Editing a nanobody against a YcfA family protein

A tryptophan, with its broad two-ring side chain, sits on a helix near the C-terminus of the target, a YcfA family protein from Halobacteria. The binder is a nanobody modelled against the surface around this residue. All structures and outcomes here are computed, so each verdict reflects a predicted interface and not a laboratory measurement.

Target sequence: MGRRRYSGEDVRKVLVNHGPFYVDRIRGDHYILRWEPPADHDSSSRTVPVPDHDDLSTGTLRAIGEQAGMKDFQAFLDWLDRNS

Starting nanobody: EVQLQASGGGFVQPGGSLRLSCAASGYTSSSDAVGWFRQAPGKEREFVSAIFIIIDGVTYYADSVKGRFTISRDNSKNTVYLQMNSLRAEDTATYYCAPLSGIKLRGRVDSIGYWGQGTQVTVSS

Modelled complex:
């Protein structure tokens, strides 16, 4: 019954390669990912800090998913699993 | 895979508008996105637009349709729409919708294996 491990590198690569985000900058041990909605949208841009750690906690993964705009946490994990 | 049905095509004059619909026969939580593609006679099928199902508010457009087409969805009806405005003769094509999973949306035209019948859009004077 082991939890799958999710590294910051894996999460970052999925968000960038399979999602709409790009690496805006690196700050300390975090990659700061961003997405800007199209100009005619009413949505705000999103900023998603991703720690460059080998084994992200469940709490950190939840925060990343929420900041990215994922529908729910399980959907986020499933997405990571099929694209890692 | 989910069966997607495109509808709403028709005949329209240049400058006109149409709204296409892409309805799933059932909900699909395994699809990352839904994409619209089109194929004119004698040409290869090309990407038009996509919307993420799994991430709120994320859309993509081919350069040729930016500013004229708008993709949207209604989760309560399990339906994705393509609003096409300022239509031009070169938009004439059969339009298809398909589920997308994984990836480089612009590059994954053939991975679904089945395109369905599509809906014809004809823009002519």
């Amino acid at each position: 019954m082991g939890r799958r491990r999710y590294s910051g590198e894996d999460v970052r690569k999925v968000l960038v390669n399979h999602g709409p985000f790009y690496v805006d900058r690196i700050r300390g041990d975090h990659y700061i990912l961003r997405w800007e909605p199209p100009a005619d949208h009413d949505s705000s841009s999103r900023t998603v800090p991703v720690p460059d750690h080998d084994d992200l906690s469940t709490g950190t993964l939840r925060a990343i998913g929420e900041q990215a705009g994922m529908k729910d946490f399980q959907a986020f994990l499933d997405w990571l699993d099929r694209n890692s | 895979e989910v069966q997607l049905q495109a509808s709403g095509g028709g005949f329209v004059q240049p400058g006109g508008s149409l709204r296409l619909s892409c309805a799933a026969s059932g909900y699909t939580s395994s699809s990352d996105a839904v994409g619209w593609f089109r194929q004119a006679p004698g040409k290869e099928r090309e990407f038009v637009s996509a919307i993420f199902i799994i991430i709120d508010g994320v859309t993509y457009y081919a350069d040729s349709v930016k500013g004229r087409f708008t993709i949207s969805r209604d989760n309560s009806k399990n339906t994705v729409y393509l609003q096409m405005n300022s239509l031009r003769a070169e938009d004439t094509a059969t339009y298809y919708c398909a589920p997308l999973s994984g990836i480089k949306l612009r590059g994954r035209v053939d991975s679904i294996g089945y395109w369905g019948q599509g809906t014809q859009v004809t823009v002519s004077s």

Residues are numbered sequentially along each chain, not by an antibody scheme. Every edit is in the binder, and each variant is built on and compared with the reference, the best design so far.

1. Binder Tyr27 in CDR1 has no steady target contact, and Ile53 in CDR2 only grazes target Lys71. Are Y27F and I53V together expected to enhance or reduce affinity? Prediction: neither. Phe27 is also out of contact, and Val53 still brushes Lys71. Removing a hydroxyl and a methyl group probably matters little at the fringe of the interface. The starting design remains the reference.

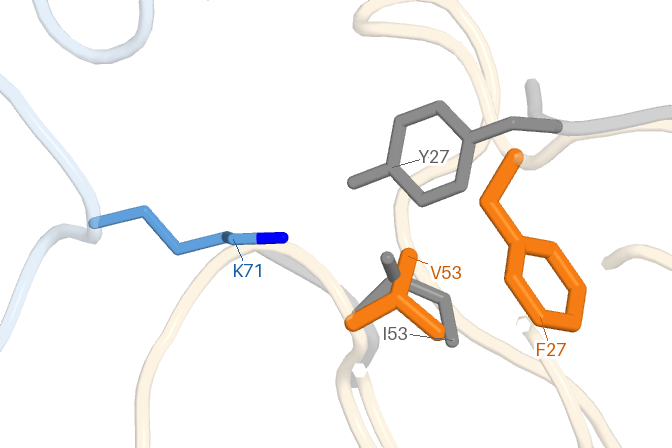
Y27F and I53V near target Lys71, with old side chains in gray, new ones in orange and target residues in blue. Dashes in these pictures mark polar contacts in a single prediction; the text follows the consensus of the predictions, so the two can differ.

2. Binder Ser31 in CDR1 makes no lasting contact, while Asp56 in CDR2 forms backbone hydrogen bonds with target Arg46 and Gly69. Does the S31I, D56E variant show enhanced predicted affinity over the reference? Prediction: yes, enhanced. Glu56 keeps both bonds and also packs against target Lys71, while Ile31 makes no steady contact. A longer acid reaching a lysine is a plausible explanation, though the edits are not tested separately. Both are carried forward.

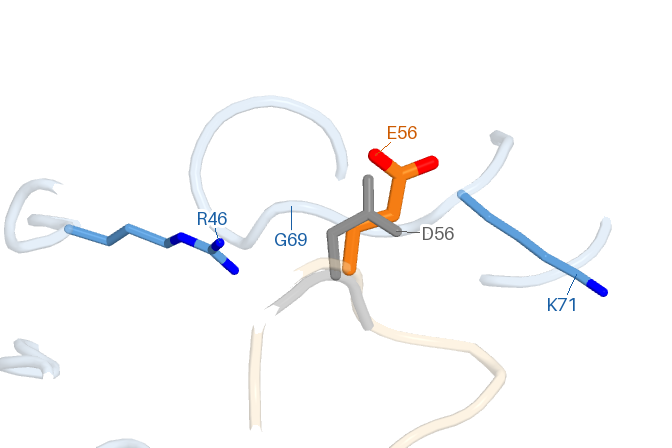
D56E with target Arg46, Gly69 and Lys71.

3. In CDR2, binder Ile53 skims target Lys71, and Ile55 rests against target Pro20, Met70 and Trp79. Is modelled binding preserved in the I53Y, I55R variant? Prediction: no, it is greatly reduced. The binder adopts a different pose, with Tyr53 out of contact and Arg55 lying against target Ala75 and forming salt bridges with Asp72 and Asp78. A charged side chain probably suits the original hydrophobic patch poorly, although Tyr53 may share responsibility. Neither edit is kept.

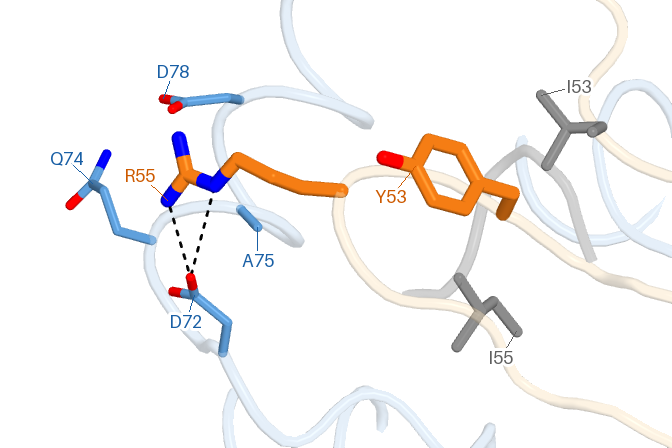
I55R and I53Y with target Asp72, Gln74, Ala75 and Asp78, the old binder overlaid on the variant's pose.

4. Binder Ser30 in CDR1 lightly touches target Arg82, and Ile55 sits against target Pro20, Met70 and Trp79. Could S30R with I55L cost the binder some of its grip? Prediction: no, the grip stays about as before. Arg30 remains marginal, and Leu55 trades Pro20 for target Ala68. Binder Asp32 and Phe52 gain packing on Trp79, while binder Ile54 loses Met70 and a backbone bond with Lys71. The gains and losses seem to balance, and the reference stands.

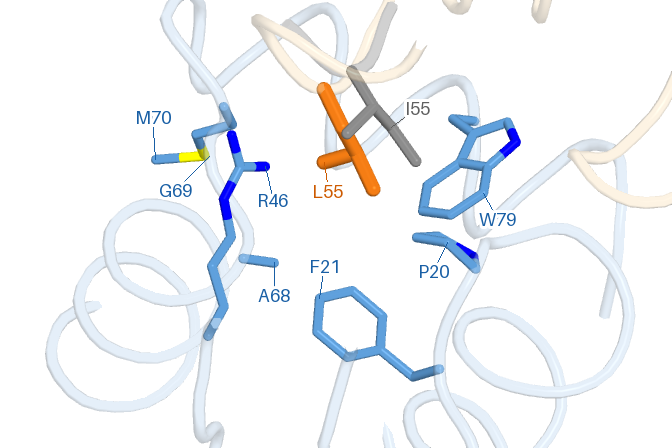
I55L with target Pro20, Ala68, Met70 and Trp79.

5. Binder Ile55 contacts target Pro20, Met70 and Trp79, and Gly102 in CDR3 just reaches target His18. True or false: the I55L, G102N variant is expected to bind less tightly than the reference. Prediction: false; it binds more tightly. Leu55 lies against target Ala68, Gly69, Met70 and Phe76. Asn102 packs on His18 and hydrogen-bonds to it, which glycine has no side chain to do. Since I55L brings no gain in variant 4, Asn102 is the likelier contributor, though it is not isolated. Both edits enter the reference.

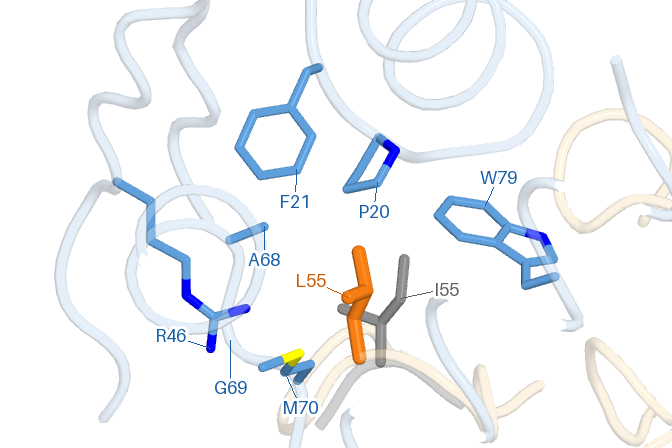
I55L with target Ala68, Gly69, Met70 and Trp79.

6. Binder Ile54 in CDR2 packs against target Phe76 and Trp79, and Asn102 hydrogen-bonds to target His18. Claim: the I54Y, N102D variant and the reference are predicted to bind about equally. True or false? Prediction: false; the variant binds worse. Tyr54 loses Phe76 but contacts target Ala75, Trp79 and Arg82, hydrogen-bonding to the last. Asp102 keeps the His18 contacts. The bulkier ring or the added charge may be unfavorable, but the contacts do not settle which. Both edits are dropped.

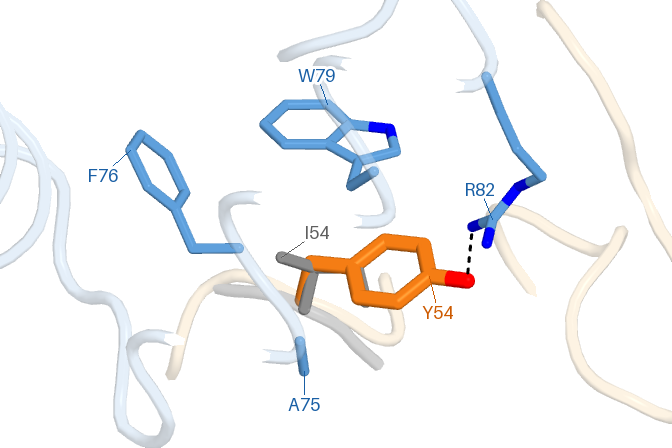
I54Y with target Ala75, Phe76, Trp79 and Arg82.

7. Binder Leu55 touches target Ala68, Gly69, Met70 and Phe76, whereas Leu105 in CDR3 has no steady partner. Is L55I with L105Y expected to raise or lower affinity? Prediction: neither. Ile55 packs on target Met70 and Trp79, binder Phe52 shifts its contacts from Trp79 to target Gly19 and Pro20, and Tyr105 stays out of contact. As in variant 4, leucine and isoleucine appear roughly interchangeable at position 55. The reference keeps both leucines.

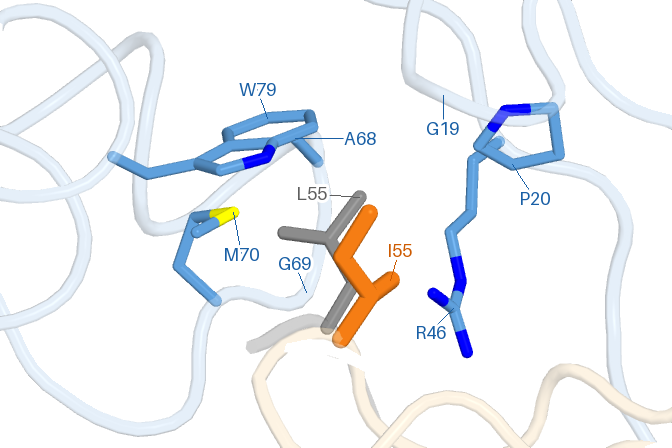
L55I with target Pro20, Ala68, Met70 and Trp79.

8. Binder Ser30 grazes target Arg82, and Phe52 in CDR2 leans on target Trp79. Does the S30F, F52K variant have higher modelled affinity than the reference? Prediction: no, it is sharply diminished. The binder cannot be placed with confidence, so no new contacts can be described. Replacing a ring beside tryptophan with a flexible, charged chain is a plausible cause, but Phe30 cannot be ruled out. The reference is unchanged.

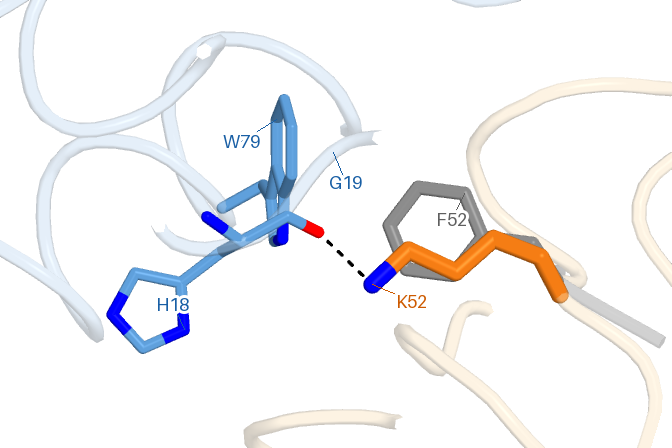
F52K with target His18, Gly19 and Trp79.

9. The ring of binder Phe52 packs against target Trp79. Is predicted binding preserved with F52H alone? Prediction: preserved and greatly improved. His52 keeps that packing and adds a hydrogen bond to the backbone of target His18. Binder Asp32 gains hydrogen bonds to target Trp79 and Asn83, and binder Leu55 gains Trp79 packing, though Asn102 lets go of His18. This single edit earns the credit, probably because histidine offers both a flat ring and polar nitrogens. It joins the reference.

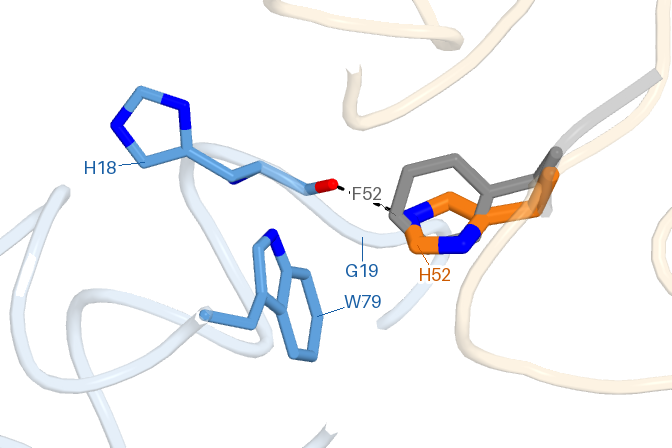
F52H with target His18, Gly19 and Trp79.

10. Binder Leu55 now sits against target Ala68, Met70 and Trp79, and Thr59 in CDR2 hydrogen-bonds to target His41 through both backbone and side chain. Could L55M with T59V weaken the modelled grip? Prediction: yes, it loosens greatly. Val59, lacking a hydroxyl, merely packs on His41. Met55 adds target Pro20, Phe21 and Gly69 to its contacts, while binder Ile54 trades target Phe76 for Met70. The lost hydrogen bonds or the altered packing could be responsible. Neither edit is retained.

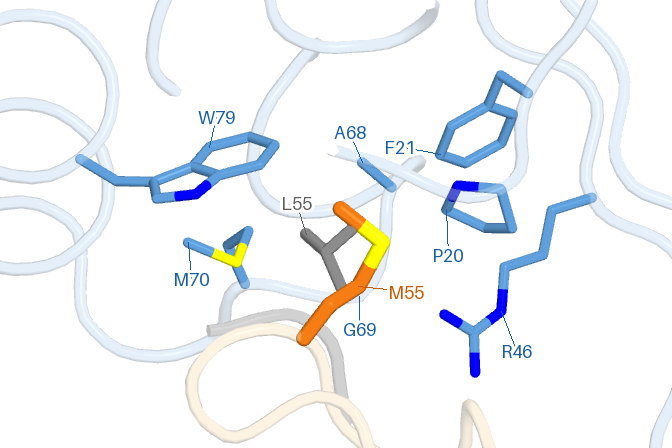
L55M with target Pro20, Phe21, Ala68, Met70 and Trp79.

11. Binder Ser30 brushes target Arg82, and Ile54 lies against target Ala75, Phe76 and Trp79. True or false: the S30A, I54V variant is modelled to bind less tightly than the reference. Prediction: false; binding is roughly equal. Ala30 packs on Arg82, and Val54 loses Ala75 but keeps both aromatic partners, which may be sufficient. A salt bridge between binder Glu56 and target Lys71 also disappears, with no evident net cost. The reference stays.

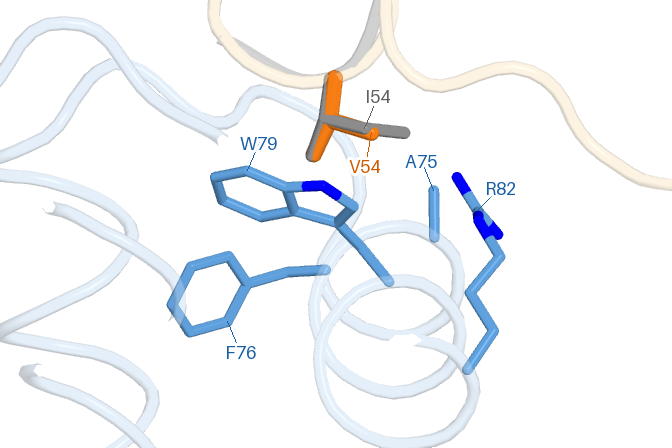
I54V with target Ala75, Phe76, Trp79 and Arg82.

12. Binder Ser29 in CDR1 makes a backbone hydrogen bond to target Arg82, and Leu55 touches target Ala68, Met70 and Trp79. Claim: the S29V, L55M variant is expected to match the reference in binding. True or false? Prediction: false; the variant binds much worse. Val29 has no steady contact. Met55 exchanges Ala68 for target Pro20 and Phe21, and binder Ile54 again swaps target Phe76 for Met70. The repeat suggests that unbranched methionine unsettles the packing, although both methionine variants also lose hydrogen bonding at their other edit. Both edits are set aside.

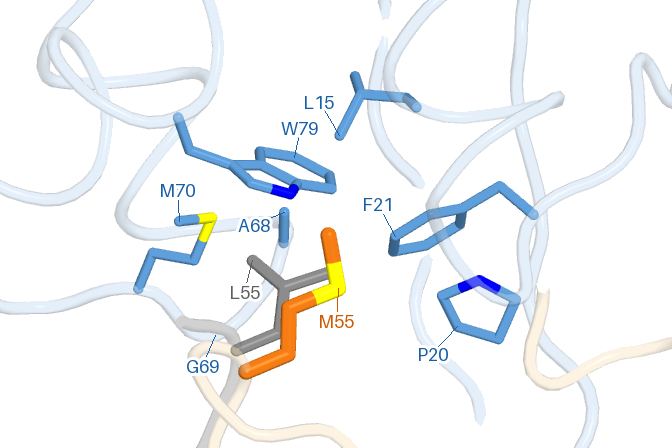
L55M with target Pro20, Phe21, Met70 and Trp79.

13. In CDR3, binder Asn102 now hydrogen-bonds to the backbone of target Asn17, and Ile103 skims target Gly19 and Pro20. Are N102Q and I103V expected to be affinity-enhancing or affinity-reducing? Prediction: reducing. Gln102 packs on target His18 without that bond, and Val103 falls out of contact. Binder Tyr60, in the framework, loses target Trp35 and Pro38, and binder Asp32 loses its bond to target Trp79. Small changes in side-chain length may shift how the whole binder sits. Neither is carried forward.

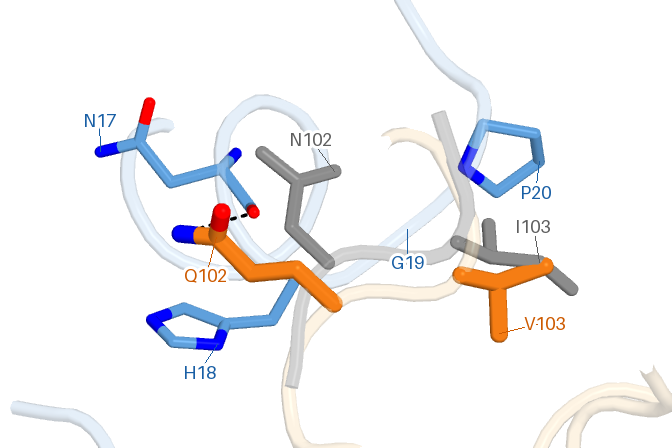
N102Q and I103V with target Asn17, His18, Gly19 and Pro20.

14. Binder Ser101 in CDR3 forms a backbone hydrogen bond to target His18, and Ile103 lightly touches target Gly19 and Pro20. Does the S101G, I103Q variant show greater predicted affinity than the reference? Prediction: no, it is much diminished. Gly101 only grazes His18, and Gln103 has no steady contact. Binder Asn102 loses target Asn17, and binder Tyr60 again loses target Trp35 and Pro38. Glycine may loosen the loop, or Ile103, replaced here and in variant 13, may help hold its shape. The reference is retained.

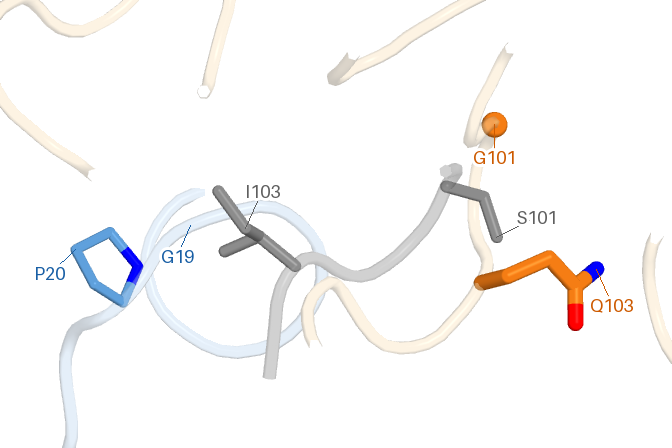
S101G and I103Q with target Gly19 and Pro20.

15. Binder Asp32 in CDR1 hydrogen-bonds to target Trp79 and Asn83, packs on Trp79 and forms a salt bridge with target Arg82. Binder Val58 in CDR2 rests on target Pro20 and Trp35. Is computed binding preserved in the D32N, V58I variant? Prediction: yes, essentially preserved. Asn32 keeps both hydrogen bonds, loses the salt bridge and packs on target His18 in place of Trp79. Ile58 adds target Arg46 to its contacts. The charge at 32 may be dispensable, or new contacts may compensate. The reference does not change.

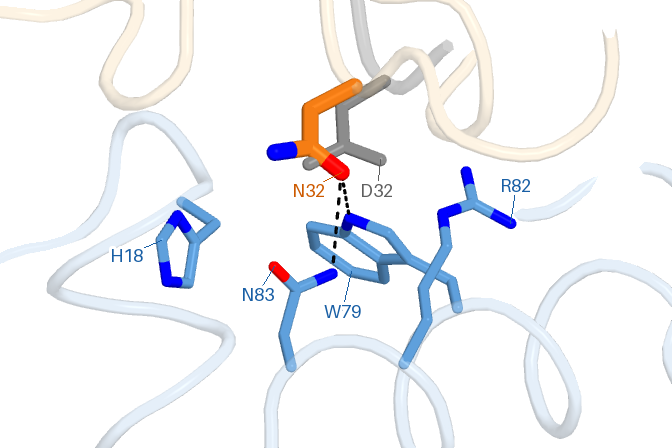
D32N with target His18, Trp79, Arg82 and Asn83.

16. Binder Leu55 packs against target Ala68, Met70 and Trp79, and Asn102 bonds to the backbone of target Asn17. Could L55Y with N102H cost the binder some of its predicted grip? Prediction: yes, the grip loosens drastically. No reliable pose emerges, so there are no contacts to explain the loss. Tyrosine may be too bulky for the space leucine fills, though His102 could also contribute. Both edits are discarded.

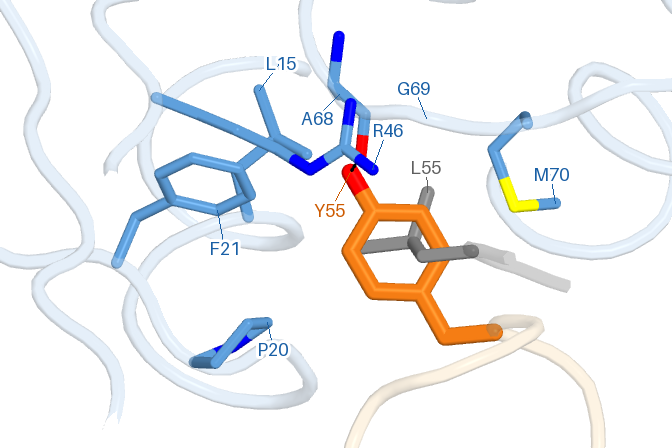
L55Y with target Pro20, Phe21, Ala68 and Met70.

The best design overall is variant 9, which carries S31I, F52H, I55L, D56E and G102N. It is predicted to bind far better than the starting nanobody, with a confidently modelled interface.

Final nanobody: EVQLQASGGGFVQPGGSLRLSCAASGYTSSIDAVGWFRQAPGKEREFVSAIHIILEGVTYYADSVKGRFTISRDNSKNTVYLQMNSLRAEDTATYYCAPLSNIKLRGRVDSIGYWGQGTQVTVSS

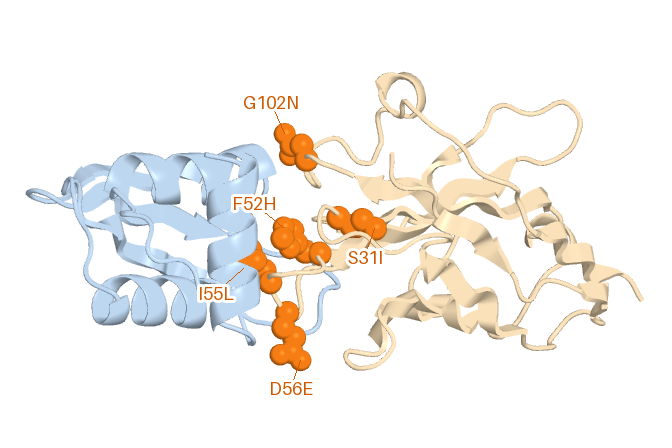
The whole final complex, with the target in pale blue, the binder in pale orange and the side chains that differ from the start as orange spheres.

What does this target want from a binder? The predictions favor a CDR2 that covers the hydrophobic patch around target Met70, Phe76 and Trp79 with branched side chains: isoleucine or valine at binder position 54, leucine or isoleucine at 55, and valine or isoleucine at 58, beside target Pro20 and Trp35. The clearest preference is histidine at 52, which packs on Trp79 while bonding to the backbone of target His18.

Around that core, the models favor polar partners: aspartate or asparagine at binder position 32 for target Trp79 and Asn83, glutamate at 56 near Lys71, threonine at 59 for His41, and serine at 29 for Arg82. In CDR3 they favor keeping Ser101, Asn102 and Ile103 along the target's Asn17 to Pro20 stretch. Binder Tyr60, Lys66 and Lys104 add contacts but are never varied.

The predictions argue against arginine, methionine or tyrosine at 55, tyrosine at 54, lysine at 52, and changes that cost the surrounding hydrogen bonds. Each of these warnings comes from paired edits, so it is less certain than the case for His52.